Interviewer: The target is the molybdopterin synthase sulfur carrier subunit: MSATVKIPTPLRKLTNNETSVDAVGKTIEQIVESLDSTYPGMRERLIDDNGDLRHFVNIYLNGEDIRYIDGLKSTVSDNDELSIVPAVAGGLS

The starting design is an 87-residue minibinder: DINFVKLVEELADANPKDDAAQELVLLAGYAKEKKENNSASPAYMALIARRLQVLFSKVMKKFLGSSDKEVEKDFKIFMRQLLGIDQ

Structure prediction before any mutation:
């Protein structure tokens, strides 16, 4: 299962300036682990110390916010497209 | 002549677990992209700018010990550097 992941500009130094990269996995969580294996430091930018998606990070799977699917356990199919973007309405705790 | 955009990026790179620094660089990159592409309404850009101001203040105070007055001045410079010379 290979998906295309659109990388936001601030993270592109981790991907050698690639704007999109391929990653493998059956779930969003596995895609993130694949990204981190290839591009060290990527998981830490996306996932907090509790193993949850950071509150200021959104991931869209084919245009749908994964928080409204199954979060990090959302299923990924071949040729899916992921986008990593900031959550503009992210609150201060 | 301080480049605040680069400074914020360097602070975030050095502090990967600092939520405010990480959110600041992610949102700043997003704002720049939306501005360059003319792909966000003025109201949406204003919402982004308000959040950037909060985050910039937190980061400058935490890492540089900036005063409220310094942050106010430096944020205007940061926004000009990030989004262009016209503010």
């Amino acid at each position: 299962m290979s998906a295309t992941v659109k990388i936001p500009t601030p993270l592109r130094k981790l991907t050698n300036n690639e704007t999109s990269v391929d990653a493998v996995g059956k779930t969003i969580e596995q895609i993130v682990e694949s990204l981190d294996s290839t591009y060290p430091g990527m998981r830490e930018r996306l996932i907090d110390d509790n193993g949850d998606l950071r509150h200021f990070v959104n991931i869209y799977l084919n245009g749908e916010d994964i928080r409204y699917i199954d979060g990090l356990k959302s299923t990924v199919s071949d040729n899916d497209e992921l986008s990593i973007v900031p959550a503009v309405a992210g609150g201060l705790s | 002549d301080i480049n605040f955009v680069k400074l914020v990026e360097e602070l975030a790179d050095a502090n990967p677990k600092d939520d405010a620094a990480q959110e600041l660089v992610l949102l700043a990159g997003y704002a720049k992209e939306k501005k360059e592409n003319n792909s966000a309404s003025p109201a949406y850009m204003a919402l982004i700018a308000r959040r950037l101001q909060v985050l910039f203040s937190k980061v400058m105070k935490k890492f540089l010990g900036s005063s409220d007055k310094e942050v106010e001045k430096d944020f205007k410079i940061f926004m000009r550097q990030l989004l262009g010379i016209d503010q």

Where do they meet?

Designer: Binder helix 2 lies across a largely nonpolar patch. Its Asp19, Gln22 and Glu23 surround target Phe56, while Leu26, Leu27 and Tyr30 cover target Pro86, and helix 3 rests against target Val88. Alongside, binder Asp13 forms salt bridges with target Lys13 and Arg45, and binder Asp19 pairs with target Arg54. All structures and outcomes here are computed predictions, with no experimental measurement behind them.

Interviewer: What happens with binder Glu23 to Asp in helix 2 and Lys58 to Arg in helix 3?

Designer: The design is predicted to bind far worse than the start, and has no reliable placement. Glu23 lies against target Phe56, whereas Lys58 has no lasting contact. Shortening the acid may remove packing on that ring, though the substitutions are not tested separately.

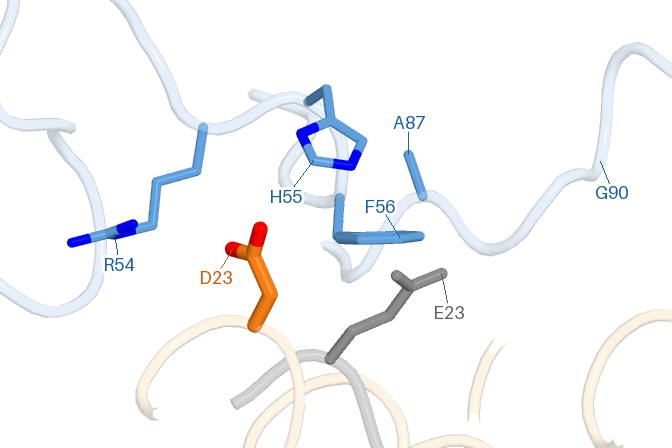
Binder Glu23 to Asp, with the old side chain gray, the new one orange, and target residues including Arg54, His55 and Phe56 blue. In every panel, a dashed line is a polar contact in that particular model; the text follows the consensus of the predictions, so the two can differ.

Interviewer: And Glu23 to Asn with Leu26 to Ile, both in helix 2?

Designer: Predicted binding is far worse than at the start. The original residues touch target Phe56 and the Pro8 and Pro86 rings, respectively; their replacements cannot be placed with confidence. Asparagine is shorter and isoleucine branches nearer the backbone, so either could spoil the fit.

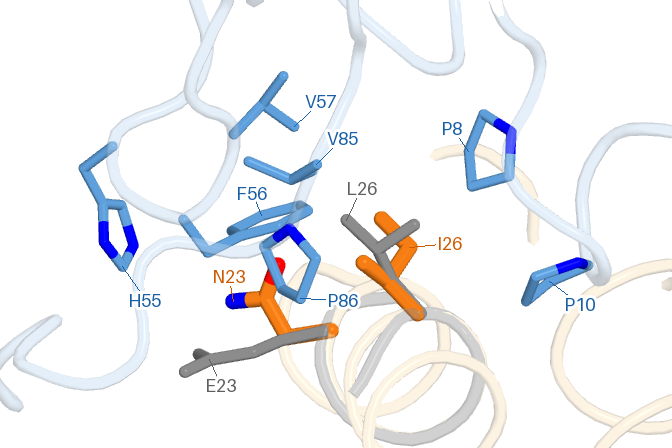
Binder Leu26 to Ile and Glu23 to Asn, overlaid on the earlier pose, near target Pro8, Phe56 and Pro86.

Interviewer: What about Leu26 to Glu with Tyr30 to Phe, a turn further along?

Designer: This is expected to bind far worse than the start, and no dependable complex emerges. Glutamate puts a charge where leucine meets target prolines, which is probably costly. Phenylalanine retains the ring that covers target Pro86 and Val88, but losing the hydroxyl could matter too.

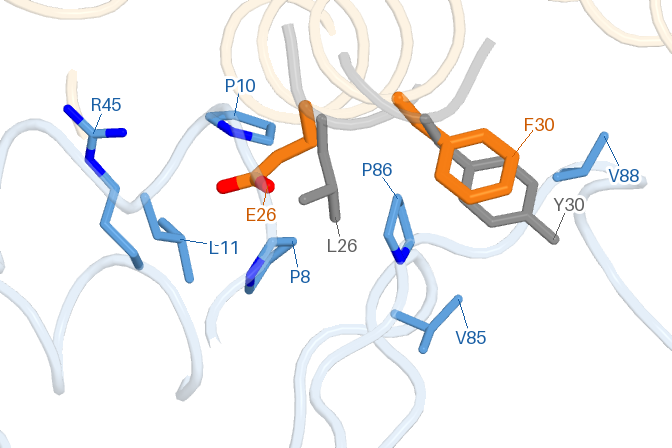
Binder Leu26 to Glu and Tyr30 to Phe, with target Pro8, Pro86 and Val88.

Interviewer: How does Ala12 to Glu in helix 1 fare with Tyr30 to Lys?

Designer: Far worse than the start, by prediction, with the binding arrangement uncertain. Ala12 has no stable target contact, so I suspect the exchange of Tyr30's broad ring for a flexible, charged chain beside target Pro86 and Val88.

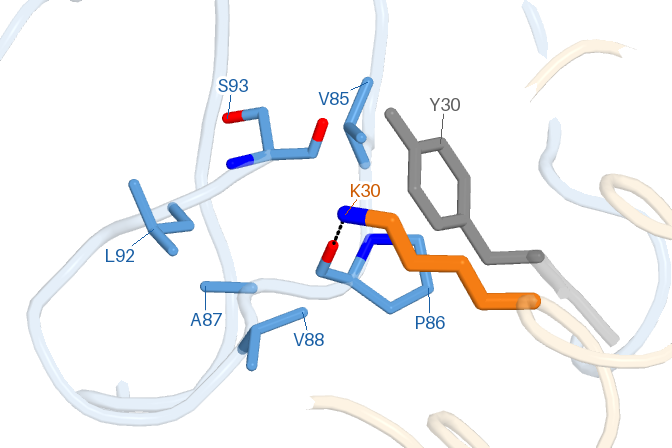
Binder Tyr30 to Lys, with target Val85, Pro86 and Val88.

Interviewer: Take Gln22 to Lys, together with Tyr44 to Ile in helix 3.

Designer: That design is predicted to bind far worse than the start and finds no convincing position. Gln22 hydrogen-bonds to target Arg45 and touches Phe56, so lysine there may face charge repulsion. Isoleucine may also fail to reach target Val88 as Tyr44 does.

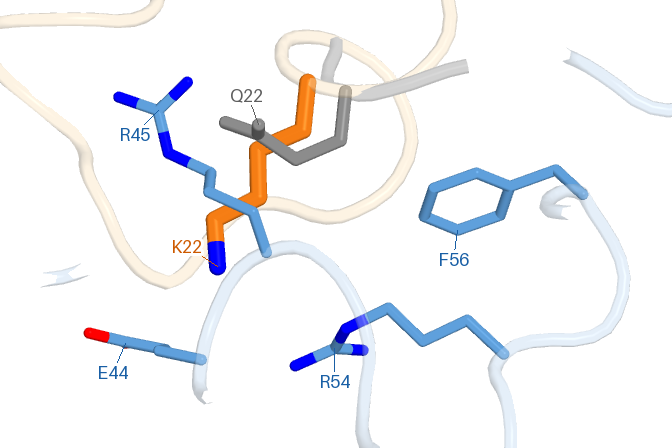
Binder Gln22 to Lys, with target Arg45, Arg54 and Phe56.

Interviewer: What of Gln22 to Tyr with Arg51 to Trp in helix 3?

Designer: Predicted binding is about the same, so the start stays. Tyr22 trades the hydrogen bond for packing against target Pro10, Leu11, Arg45 and Arg54, keeping Phe56. Trp51 rests on target Val88, which arginine only grazes. But the binder shifts: Tyr30, Tyr44 and Leu47 leave Val88, and the tyrosines meet target Ala89. Gains and losses plausibly cancel.

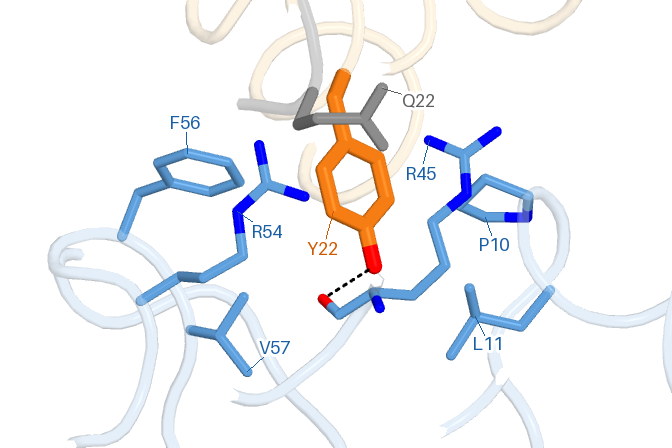
Binder Gln22 to Tyr, with target Pro10, Leu11, Arg45 and Phe56.

Interviewer: And Ala46 to Glu alone, in helix 3?

Designer: Modelled binding is essentially unchanged, and the substitution is not kept. Neither side chain holds a target contact, which probably explains the tolerance. Elsewhere, binder Tyr30 exchanges target Val88 for Val85.

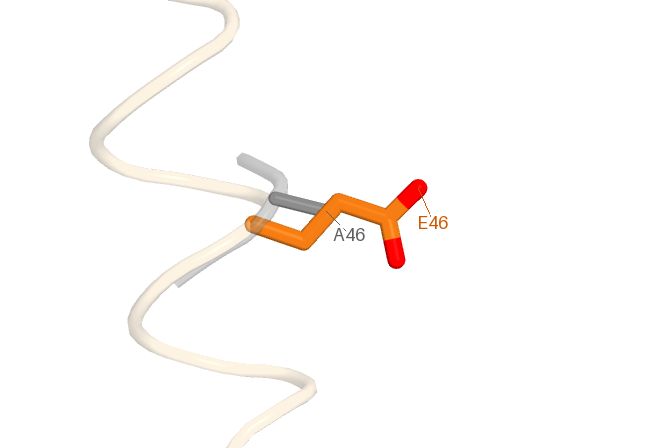
Binder Ala46 to Glu, with no target residue near enough to draw.

Interviewer: What does Glu23 to Leu with Tyr30 to Glu do?

Designer: It is predicted to bind far worse than the start, leaving the new contacts unresolved. Leucine could in principle pack on target Phe56 as Glu23 does. Glutamate seems a poorer substitute for a ring over target Pro86 and Val88, but either change may contribute.

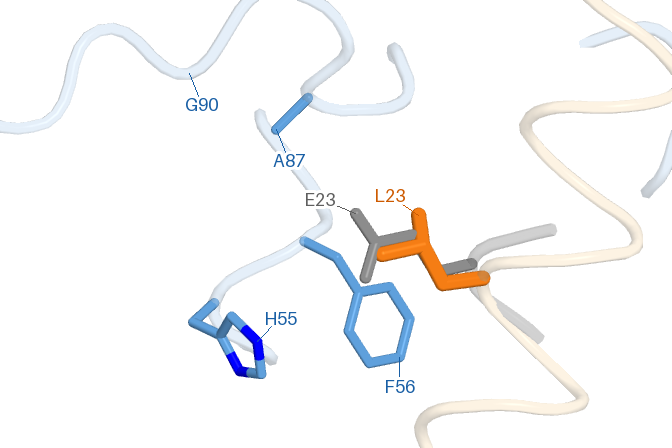
Binder Glu23 to Leu, with target His55, Phe56 and Ala87.

Interviewer: Suppose we take Asp13 to Tyr in helix 1 and Asp19 to Leu in helix 2.

Designer: Expected binding is far worse than at the start, without a trustworthy arrangement. Neutral replacements cannot form the salt bridges to target Lys13, Arg45 and Arg54. That suggests charge pairing matters here, without showing which acid matters more.

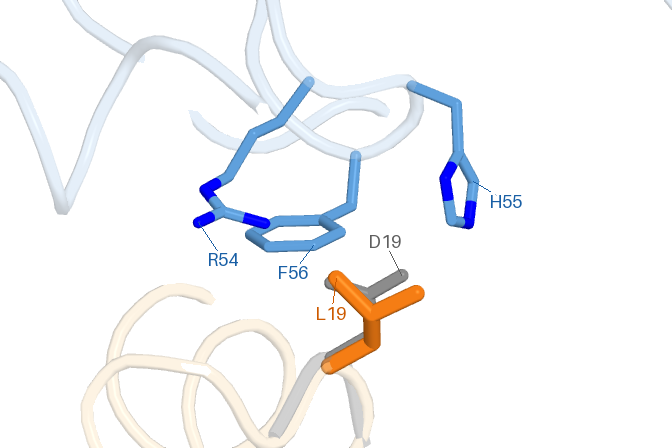
Binder Asp19 to Leu, with target Arg54, His55 and Phe56.

Interviewer: How about Leu26 to Val and Gly29 to Ile, both in helix 2?

Designer: The pair is predicted to bind worse than the start. Val26 keeps target Pro86 but swaps Pro8 for Pro10 and Phe56. Ile29 covers target Thr9 and Pro10, where glycine hardly reaches Pro10. Despite new hydrogen bonds to target His55, binder Asp19 and Gln22 lose Phe56, and binder Leu27 loses Pro86. The helix may sit less snugly overall.

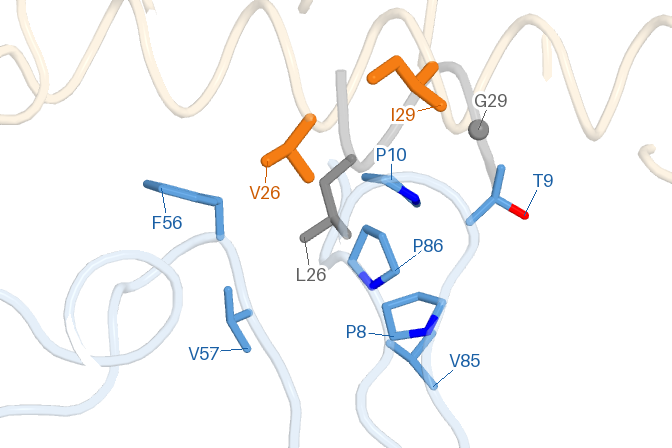
Binder Leu26 to Val and Gly29 to Ile, with target Pro8, Thr9, Pro10, Phe56 and Pro86.

Interviewer: What about Pro16 to Ile, in the loop between helices 1 and 2?

Designer: This is predicted to bind better and becomes the best design so far. Isoleucine preserves proline's packing on target Glu44 and the backbone hydrogen bond to Arg54, and adds packing on Arg45. Its branched side chain probably makes use of the hydrocarbon stretches that even charged residues offer.

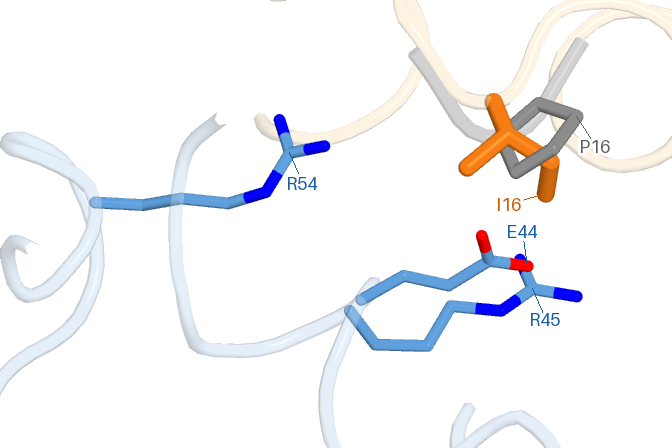
Binder Pro16 to Ile, with target Glu44, Arg45 and Arg54.

Interviewer: With Ile16 carried forward, what does Leu26 to Phe give?

Designer: Worse predicted binding than the best design so far. The ring retains target Pro8 and Pro86 and also reaches Pro10, Leu11, Phe56, Val57 and Val85, while binder Glu33 gains target Thr9. Yet binder Asp19, Val25 and Tyr30 lose target Phe56, Pro10 and Val88, respectively. The extra bulk may win its contacts by displacing its neighbours.

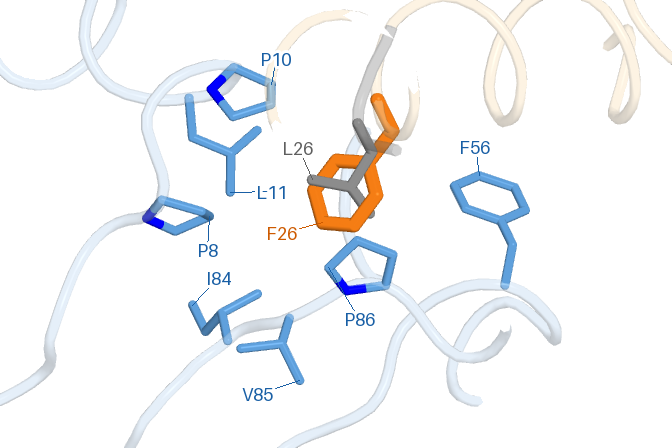
Binder Leu26 to Phe, with target Pro8, Leu11, Phe56 and Pro86.

Interviewer: And Lys17 to Tyr in the loop, with Tyr30 to Met?

Designer: That is predicted to bind far worse than the Ile16 design, and its placement is unreliable. Tyrosine cannot reproduce Lys17's salt bridge to target Asp49. Methionine, though nonpolar, lacks the flat face Tyr30 presents to target Val85, Pro86 and Val88. Either loss could be responsible.

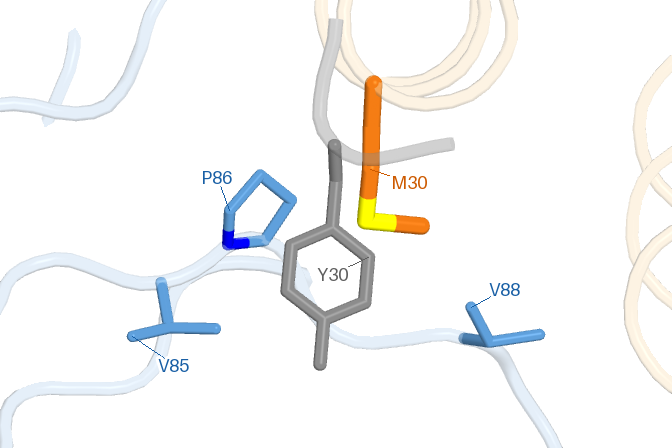
Binder Tyr30 to Met, with target Val85, Pro86 and Val88.

Interviewer: What follows from Val25 to Met and Gly29 to Phe in helix 2?

Designer: Predicted binding is better, so both join Ile16 in the best design so far. Met25 maintains valine's contact with target Pro10, and Phe29 lies against Thr9 and Pro10, which glycine leaves mostly uncovered. Binder Glu9 gains a salt bridge to target Lys13, although Tyr30 loses target Val88. Covering the proline with nonpolar side chains plausibly helps, but neither substitution can take sole credit.

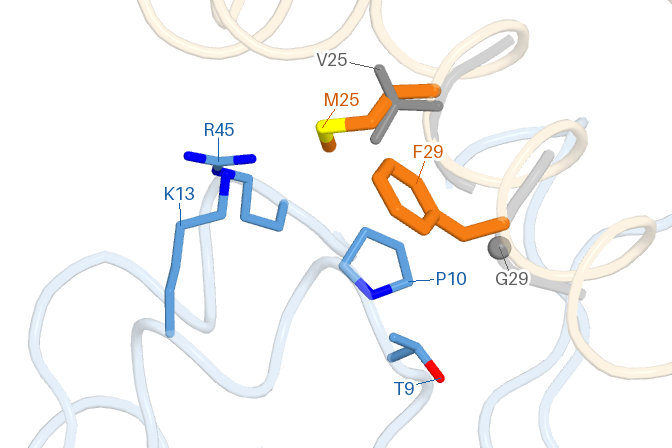
Binder Val25 to Met and Gly29 to Phe, with target Thr9, Pro10 and Lys13.

Interviewer: What about Asp13 to Pro on its own?

Designer: It is predicted to bind far worse than the best design so far. The salt bridges to target Lys13 and Arg45 disappear, and proline makes no lasting contact in return. Binder Lys17 also stops packing on target Asp49. Losing the charge is a likely cause, though proline may also distort helix 1.

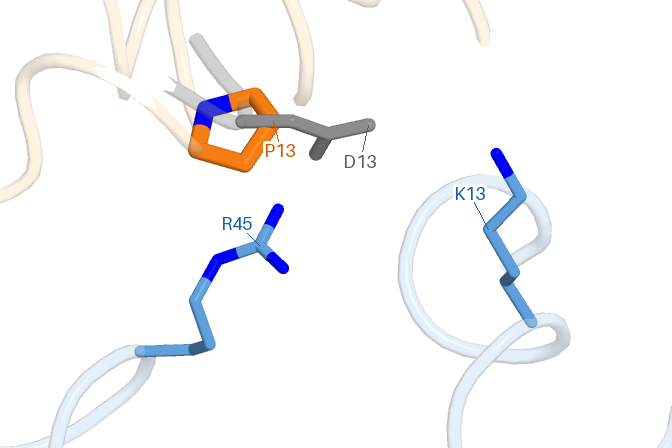
Binder Asp13 to Pro, with target Lys13 and Arg45.

Interviewer: And Ile16 to Thr with Leu27 to Phe?

Designer: Computed binding is far worse than for the best design so far, with no well-defined complex. Threonine offers less nonpolar surface to target Glu44 and Arg45, while phenylalanine may crowd the spot where Leu27 meets target Pro86.

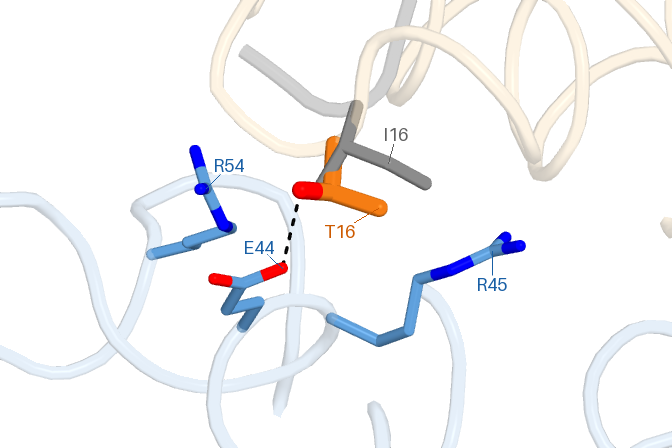
Binder Ile16 to Thr, with target Glu44, Arg45 and Arg54.

Interviewer: How do Ala14 to Lys in helix 1 and Leu82 to Phe in helix 4 fare?

Designer: The design is predicted to bind better, and both are carried into the best design so far. Neither position steadily touches the target before or after. Binder Leu26 gains target Leu11 and Phe56 while losing Pro86, so the effect may be indirect, but the contacts do not really explain it.

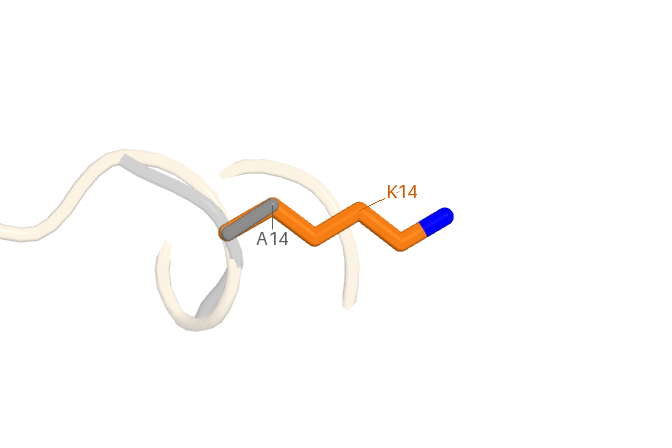
Binder Ala14 to Lys, with no target residue close enough to show.

Interviewer: What happens with Glu23 to Leu and Leu26 to Arg?

Designer: Against that new best, predicted binding is far worse, and the binder cannot be positioned reliably. Arginine brings a long, charged chain to where Leu26 meets target Pro8, Leu11 and Phe56, a likely mismatch. Replacing Glu23 beside Phe56 may add to the cost.

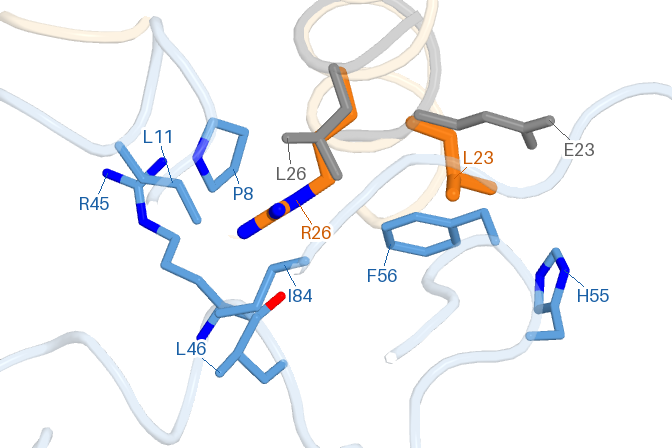
Binder Leu26 to Arg and Glu23 to Leu, overlaid on the earlier pose, near target Pro8, Leu11 and Phe56.

Interviewer: And Ile16 to Pro with Tyr44 to Glu?

Designer: This is predicted to bind far worse than the best design so far. Proline keeps target Glu44 and the backbone bond to Arg54 but gives up Arg45. The binder's new glutamate loses tyrosine's contact with target Val88, and binder Leu26 and Tyr30 lose target Leu11 and Val85. The earlier comparison at position 16 suggests proline accounts for part of the drop.

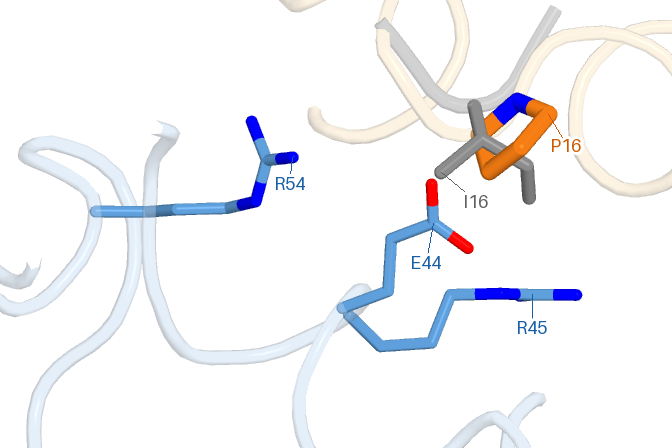
Binder Ile16 to Pro, with target Glu44, Arg45 and Arg54.

Interviewer: Which design is best overall?

Designer: The one combining Ala14 to Lys, Pro16 to Ile, Val25 to Met, Gly29 to Phe and Leu82 to Phe. It is predicted to bind far better than the start, with a confidently modelled interface. Its sequence is: DINFVKLVEELADKNIKDDAAQELMLLAFYAKEKKENNSASPAYMALIARRLQVLFSKVMKKFLGSSDKEVEKDFKIFMRQFLGIDQ

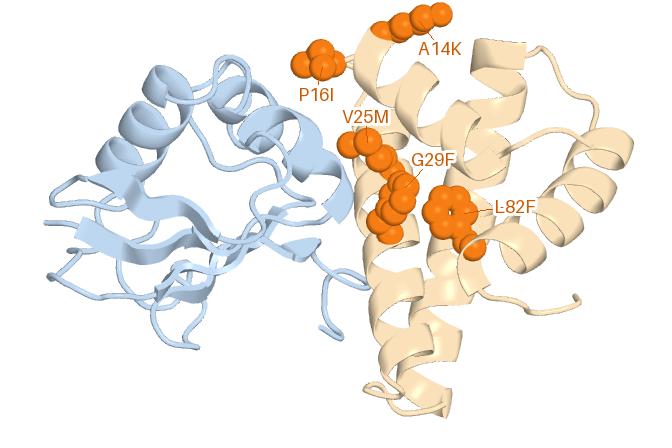
The whole final complex, with the target pale blue, the binder pale orange and side chains that differ from the start as orange spheres.

Interviewer: So what does this target want from a binder?

Designer: The predictions favor complementary charges beside closely fitted nonpolar packing. Binder Asp13 pairs with target Lys13 and Arg45, binder Asp19 with target Arg54, and binder Lys17 with target Asp49. Among these sits binder Ile16, against target Glu44 and Arg45, the only predicted gain traced to a single substitution.

Along helix 2, they favor leucine at 26, facing target Pro8, Leu11 and Phe56, and Met25 with Phe29 over target Pro10. Binder Gln22 and Glu23 flank target Phe56, binder Leu27 and Tyr30 cover target Pro86, and binder Tyr44 and Ile48 meet target Val88. Binder Lys14 and Phe82 are favored as a pair, for unclear reasons.

The predictions argue against proline at binder position 13 and phenylalanine at 26, despite that ring's extra contacts. They also discourage removing the salt-bridging acids, putting charge at 26, 30 or 44, and replacing Glu23 or Tyr30, although much of that evidence comes from paired substitutions and is less certain for any one position.